The target is the copper homeostasis protein CutC homolog from Bacteroidota, possibly a single domain of it.

Target sequence: MIKAPFLLEACVETLPQAVQAAARGAHQLELCANLAQGGLTPSLELTGAVLQAVSIPVKVMIRPRAGDFVFPAAKIQEMRRSIVAFQALGVAHFVIGMATAAGYLDTAAIRDLATAFPDARFTVHKVIDEVRDPLPAIDALNTIPNIRSILTSGGAPTALAGAAAIRLFQSRLLAGRTVVAAGKITANNLAEVHAAIGATAYHGRKILGDLD

Starting minibinder sequence: QEEDEEEDESDFTEEELEEYDEALRILKELIRTNPAAYEEYSENGEKMTTRQFVEFVERYARQ

Folding the sequences together gives this model.
């Protein structure tokens, strides 16, 4: 019998936060830098320290700059270098997201990146909440074997406001892949959010309470 | 902020892309086995242009 009906993913940016989230029962971490700007690629040093300090899976954000997700080739090459460096440290799961100038999910660029790293797993982050036509985008992601999850608030400011869209995304995503619900999910509202959405994974900075 | 914001992969020759792919393979080994390379890349890697990255890797690969 499963003790927890769903996974809890804590979003963290420091070693103390990572250790505290794991101690409080997080099932996995998303490690970022600069969460105030939506989360950027963390340093190698921090990532190495977190990997040695916790035993739960650590997903690493690959986002080379703040702002939009329309990346020129030089930024994409920087993302590739980052993935290689993190793989050398033992990271197996990365969080990515790219958009076209026209406002669609850049599924071709995502496929190219995922194909270049067949031993890695990928989550497509909340860029999916900003793009035009997210359902066709999910259809395209379903064709990429190592895209294993999407992180989404259903295109809304909160998971509760986006609940219907998140449920729709769950039904569209290929069986065996995971929708990670996000959007102001905290320890206090998690039960209400789960009742509305029924996802198998939930994500938040405060999903296990305030972290130091 | 140099000029990297106006460049994309279409600006690289196939020979340059091959050099870059090879450099990526070597980087993985350097991070795992060479503390000096690890330290230099941790401090400077985000700021490297593609050419600077290839030169960085080549410098350590010749040791």
């Amino acid at each position: 019998m499963i003790k927890a009906p769903f996974l809890l993913e804590a979003c963290v940016e420091t070693l103390p936060q990572a250790v505290q989230a794991a101690a409080r029962g997080a099932h996995q971490l998303e490690l970022c830098a600069n969460l105030a700007q939506g989360g950027l690629t963390p340093s190698l040093e921090l990532t190495g320290a977190v990997l040695q300090a916790v035993s739960i899976p650590v997903k690493v954000m690959i986002r080379p700059r703040a702002g939009d997700f329309v990346f020129p080739a030089a930024k994409i090459q920087e993302m590739r270098r980052s993935i290689v460096a993190f793989q050398a440290l033992g990271v197996a799961h990365f969080v990515i997201g790219m958009a076209t100038a026209a406002g669609y999910l850049d599924t071709a660029a995502i496929r190219d990146l995922a194909t270049a790293f067949p031993d890695a797993r990928f989550t497509v982050h909340k860029v999916i909440d900003e793009v035009r036509d997210p359902l066709p985008a999910i259809d395209a992601l379903n064709t990429i074997p190592n895209i294993r999850s999407i992180l989404t608030s259903g295109g809304a400011p909160t998971a509760l406001a986006g609940a219907a869209a998140i449920r729709l995304f769950q039904s569209r995503l290929l069986a065996g892949r995971t929708v990670v619900a996000a959007g102001k999910i905290t320890a206090n509202n998690l039960a209400e959010v789960h009742a509305a959405i029924g996802a198998t994974a939930y994500h938040g900075r405060k999903i296990l309470g305030d972290l130091d | 902020q140099e000029e990297d914001e106006e460049e994309d992969e279409s600006d690289f020759t196939e020979e340059e892309l091959e050099e870059y792919d090879e450099a990526l393979r070597i980087l993985k080994e350097l991070i795992r086995t060479n503390p000096a390379a690890y330290e230099e890349y941790s401090e400077n890697g985000e700021k490297m242009t593609t050419r600077q990255f290839v030169e960085f890797v080549e410098r350590y690969a010749r040791q």

Every statement about binding rests on a modelled interface, so structures and outcomes alike are computed rather than measured.

The first trial changes the binder's phenylalanine 12 to tyrosine, at a loop position with no lasting contact with the target. Predicted affinity is essentially unchanged, and the starting design remains the incumbent. Tyr12 finds no steady partner either, so the added hydroxyl probably has little to act on.

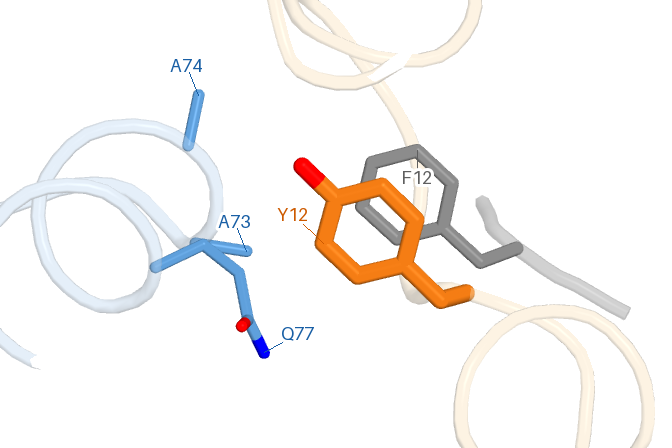
Phenylalanine 12 to tyrosine, with the old side chain gray, the new one orange, and target Ala73, Ala74 and Gln77 blue. Dashes in these pictures mark polar contacts in a single prediction; some don't hold up in repeat predictions, and the text doesn't count them.

The second trial takes tyrosine 20 to valine and leucine 27 to glutamine, both in the binder's first helix. Tyr20 hydrogen-bonds to target Gln77 and lies against it and Arg81, while Leu27 rests on target Val84. The result is a large predicted loss, with no reliable placement of the binder. Valine may be too short and glutamine too polar, but their effects cannot be separated.

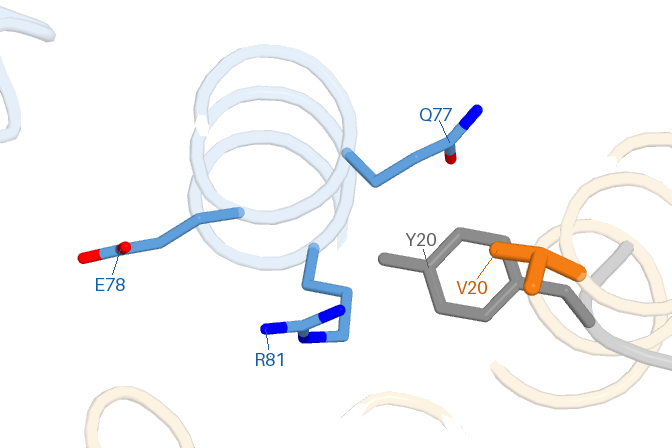
Tyrosine 20 to valine, beside target Gln77, Glu78 and Arg81.

Next come glutamate 7 to aspartate and isoleucine 31 to valine. The binder's loop residue Glu7 only grazes target Ala74, whereas its Ile31, in the first helix, covers target Ala85 and Ala88. This variant is expected to be a much weaker binder, and its position on the target is uncertain. Both side chains lose a carbon, which could leave a gap over the small alanines, though neither change is tested alone.

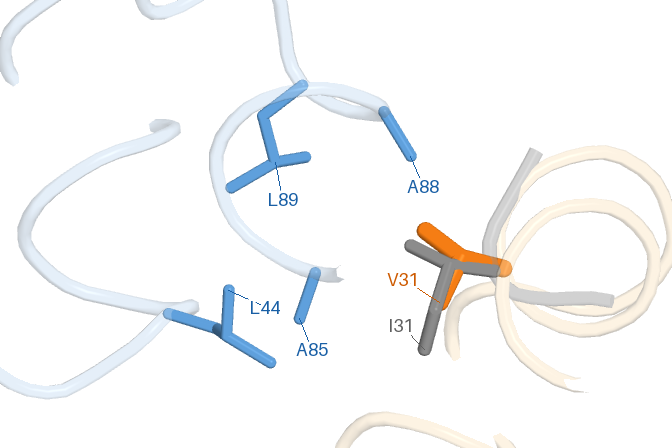
Isoleucine 31 to valine, among target Leu44, Ala85, Ala88 and Leu89.

The fourth trial combines aspartate 21 to glutamine with glycine 45 to threonine. In the binder's first helix, Asp21 forms a salt bridge with target Arg80; in its second, the Gly45 backbone hydrogen-bonds to target Arg81. Predicted affinity decreases sharply, and no convincing complex emerges. Glutamine gives up the negative charge, and branched threonine may crowd a backbone that approaches the target closely. Either could be responsible.

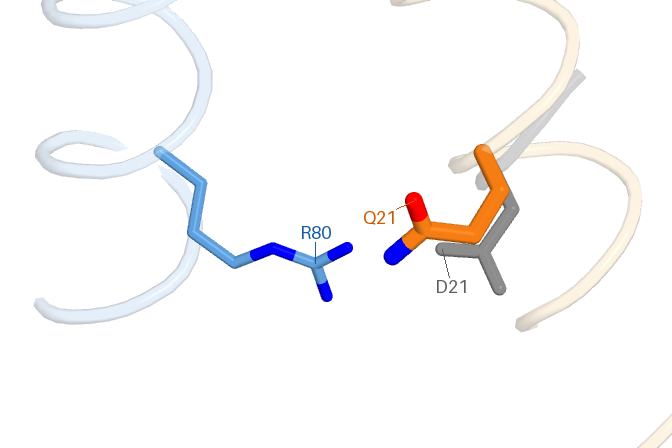
Aspartate 21 to glutamine, overlaid on the earlier pose beside target Arg80.

The fifth trial changes leucine 27 to phenylalanine, where the binder's first helix meets target Val84. It brings a predicted gain and becomes the incumbent. Phe27 keeps that contact and also reaches target Arg81 and Ala85, suggesting that the broader ring covers this helical surface more fully. Elsewhere, binder Phe12 settles against target Ala73 and Gln77, and binder Thr50 also meets Gln77. In exchange, binder Tyr20 lets go of target Arg81 and the Gln77 backbone, and binder Lys28 leaves target Gln87.

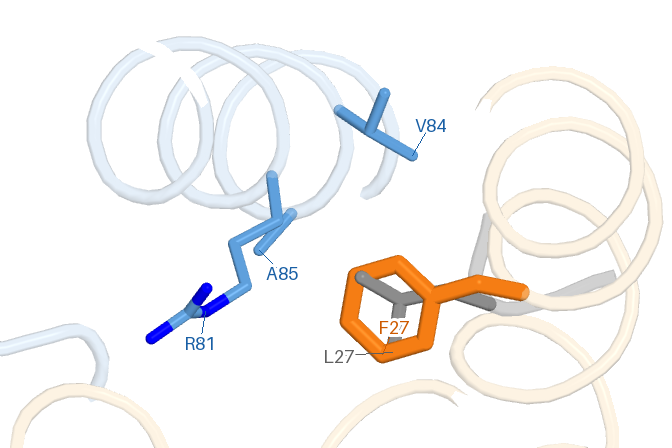
Leucine 27 to phenylalanine, with target Arg81, Val84 and Ala85.

On that background, the sixth trial takes phenylalanine 12 to histidine. The binder's loop ring now lies against target Ala73, Ala74 and Gln77, and replacing it is expected to hurt. His12 holds no steady contact. Binder Phe27 also loses target Arg81 and binder Thr50 loses target Gln77, although binder Tyr20 recovers its bond to the Gln77 backbone. The smaller, more polar ring probably suits this patch less well; tyrosine was tolerated when the position was not yet engaged.

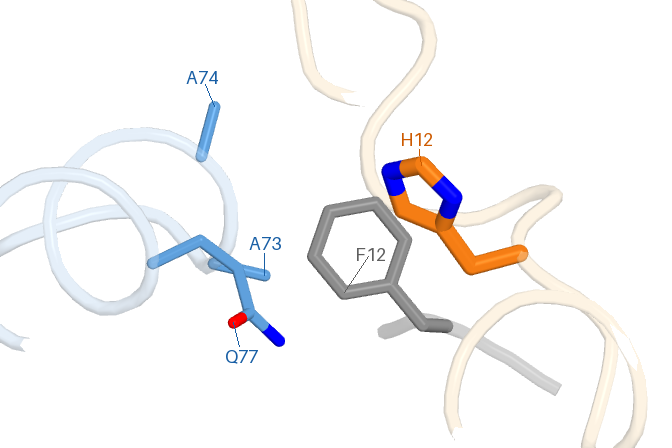
Phenylalanine 12 to histidine, near target Ala73, Ala74 and Gln77.

The seventh trial pairs isoleucine 31 to tyrosine with tyrosine 41 to glutamate. Binder Ile31 sits over target Ala85 and Ala88, and Tyr41, in the binder's second helix, touches target Leu44, Arg81 and Ala85. Together the substitutions are expected to reduce affinity greatly, and the new contacts cannot be assigned. Tyrosine may be too bulky at 31, while glutamate replaces a broad ring with a charge beside nonpolar residues.

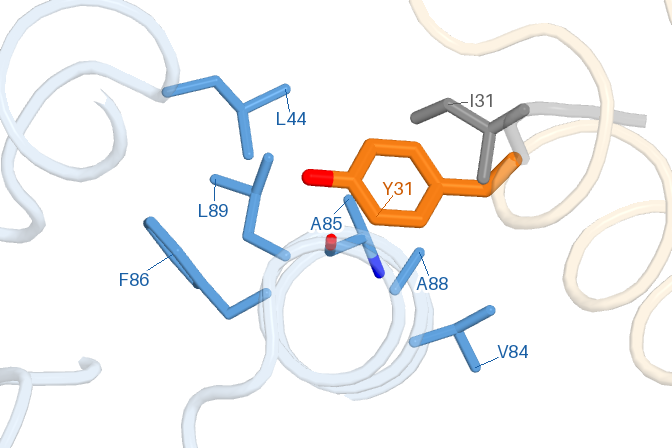
Isoleucine 31 to tyrosine, overlaid on the earlier pose near target Leu44, Val84, Ala85, Ala88 and Leu89.

Leucine 24 to tyrosine and phenylalanine 53 to tyrosine follow. From the binder's first helix, Leu24 contacts target Arg80, Arg81 and Val84; from its third, Phe53 leans on target Arg81. The predicted loss is again large, with no dependable binding geometry. Extra bulk at 24 or a poorly accommodated hydroxyl at 53 might disturb the packing around that arginine.

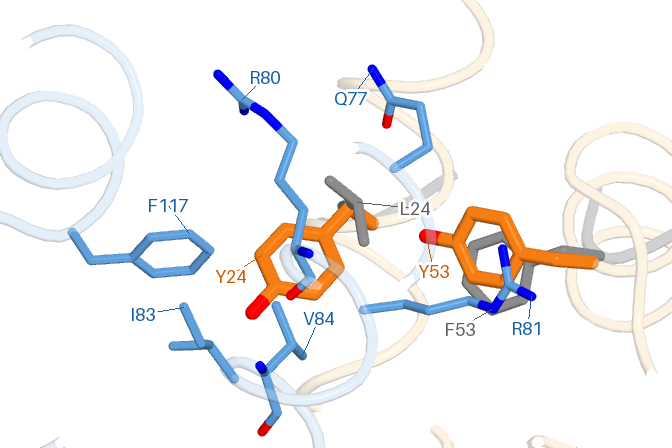
Leucine 24 to tyrosine and phenylalanine 53 to tyrosine, overlaid on the earlier pose near target Gln77, Arg80, Arg81 and Val84.

The ninth trial changes only phenylalanine 53 to aspartate, replacing the binder ring next to target Arg81. Predicted affinity decreases steeply, and the binder cannot be placed with confidence. An acid might seem a natural partner for arginine, but the ring probably serves to pack against the long side chain, and it may also support the binder's own core.

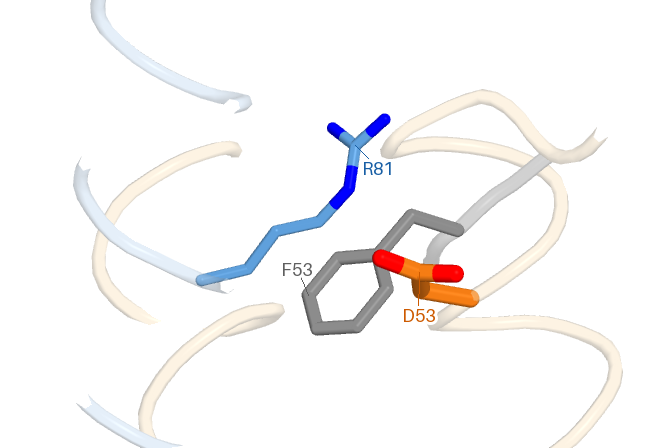
Phenylalanine 53 to aspartate, overlaid on the earlier pose beside target Arg81.

The tenth trial takes tyrosine 20 to phenylalanine and threonine 50 to asparagine. Both old residues touch target Gln77, from the binder's first and third helices respectively. Predicted affinity increases, and both substitutions join Phe27 in the incumbent. Phe20 contacts target Gln77 and Arg81, while Asn50 hydrogen-bonds to those two and to the target's Ala74 backbone. Binder Phe12 slips off target Ala73 and Ala74. An amide that both donates and accepts hydrogen bonds seems well suited here, but improved ring packing could also contribute.

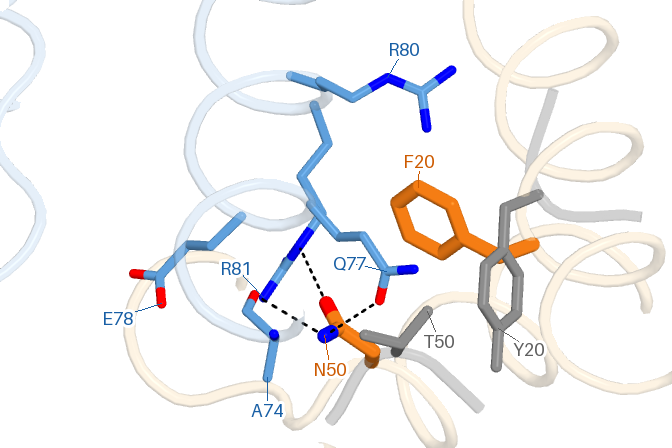
Threonine 50 to asparagine and tyrosine 20 to phenylalanine, with target Ala74, Gln77, Glu78, Arg80 and Arg81.

Next are phenylalanine 20 to leucine and serine 42 to alanine. Binder Phe20 spans target Gln77 and Arg81, and Ser42, in the binder's second helix, just brushes target Leu44 and Glu45. Predicted affinity holds about level, so neither substitution is kept. Leu20 retains only target Gln77, Ala42 nestles against target Leu44, and binder Phe12 returns to target Ala73 and Ala74. The contacts gained may offset the one lost, or each change may matter little.

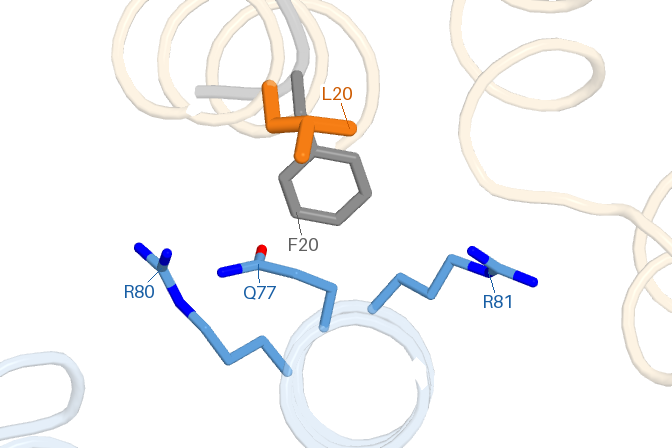
Phenylalanine 20 to leucine, beside target Gln77, Arg80 and Arg81.

The twelfth trial combines methionine 48 to aspartate with asparagine 50 to valine. Met48, in a binder loop, hydrogen-bonds through its backbone to target Arg81, and binder Asn50 bonds to target Ala74, Gln77 and Arg81. The variant is expected to be a far weaker binder and has no trustworthy docked arrangement. Valine cannot make the amide's hydrogen bonds, and aspartate might unsettle the loop, so the cause remains open.

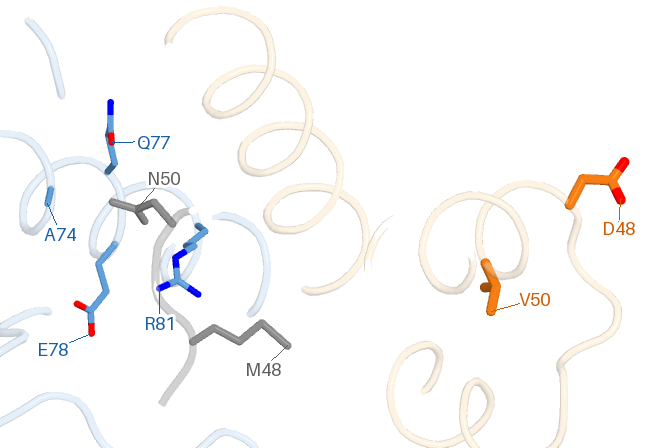
Asparagine 50 to valine and methionine 48 to aspartate, overlaid on the earlier pose with target Ala74, Gln77, Glu78 and Arg81.

The thirteenth trial changes isoleucine 31 to leucine and serine 42 to alanine. Binder Ile31 covers target Ala85 and Ala88, while binder Ser42 skims target Leu44 and Glu45. The pair is expected to enhance affinity and is carried into the incumbent. Leu31 keeps both alanines, Ala42 again meets target Leu44, and binder Asn50 now also packs against target Gln77. Leucine's different branching may fit better, or alanine may offer a benefit that Leu20 previously masked; no variant isolates either.

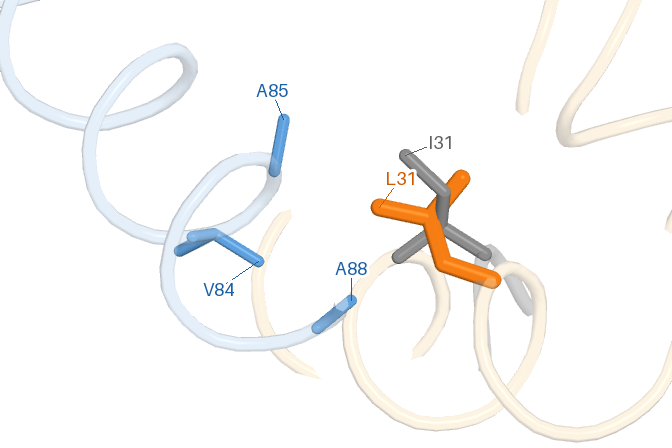
Isoleucine 31 to leucine, with target Val84, Ala85 and Ala88.

Aspartate 8 to tryptophan and aspartate 11 to methionine then alter the binder's N-terminal loop. Asp8 has no regular partner on the target, and Asp11 only lightly touches target Ala73 and Ala74. A large predicted loss follows. Neither new side chain engages steadily, and although binder Phe12 regains those alanines, target Arg81 loses its packing with binder Phe20 and its hydrogen bonds to binder Tyr41 and Gly45. That disruption could account for the outcome, but the contacts do not explain how the loop changes cause it.

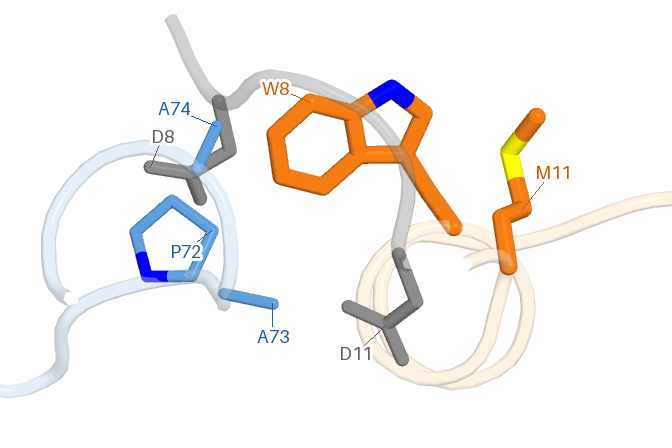
Aspartate 8 to tryptophan and aspartate 11 to methionine, with the old binder overlaid on the new pose near target Pro72, Ala73 and Ala74.

The fifteenth trial takes leucine 17 to isoleucine and phenylalanine 27 to tyrosine, both in the binder's first helix. Leu17 scarcely reaches target Gln77, while Phe27 lies across target Arg81, Val84 and Ala85. The combination is expected to hurt badly and yields no credible pose, so the incumbent stands. Burying a hydroxyl on a largely nonpolar patch could be costly, though beta-branched isoleucine might also strain the helix.

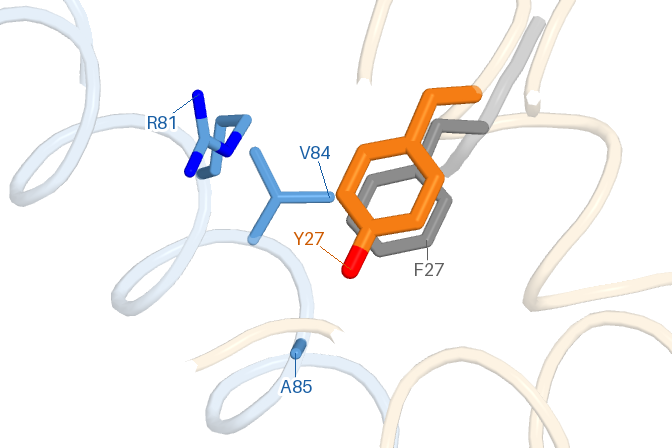
Phenylalanine 27 to tyrosine, beside target Arg81, Val84 and Ala85.

The best design overall comes from the thirteenth trial and carries tyrosine 20 to phenylalanine, leucine 27 to phenylalanine, isoleucine 31 to leucine, serine 42 to alanine and threonine 50 to asparagine. Its interface is confidently modelled, and it is expected to be a much stronger binder than the starting design.

Final sequence: QEEDEEEDESDFTEEELEEFDEALRIFKELLRTNPAAYEEYAENGEKMTNRQFVEFVERYARQ

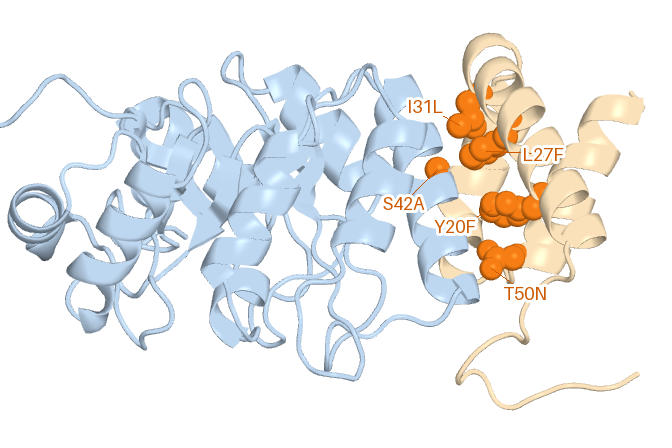
The whole final complex, with the target pale blue, the binder pale orange, and side chains that differ from the start as orange spheres.

Against this target, the predictions favor a binder that surrounds the target's Arg81. Binder Phe20, Leu24, Phe27 and Phe53 supply nonpolar packing around it, while Tyr41, Asn50 and the backbones of Gly45 and Met48 supply hydrogen bonds. The clearest evidence, from single substitutions, supports phenylalanine over leucine at 27 and over aspartate at 53. A small amide at 50 also reaches the target's Ala74 backbone, and an acid at 21 pairs with target Arg80.

Beyond that centre, the favored design lays modest nonpolar side chains on nonpolar surface: binder Leu31 on target Ala85 and Ala88, and binder Ala42 on target Leu44. Binder Lys28 and Tyr38 extend the cover to target Val84 and Leu89, respectively.

The predictions disfavor aspartate at binder position 53, and histidine at 12 once that loop is engaged. The other cautions come from paired substitutions and are less certain: avoid polar groups at 27, acids at 41 or 48, tyrosine at 24, 31 or 53, valine at 20, 31 or 50, branching at 45, loss of the charge at 21, and large hydrophobic replacements for the binder's loop aspartates at 8 and 11.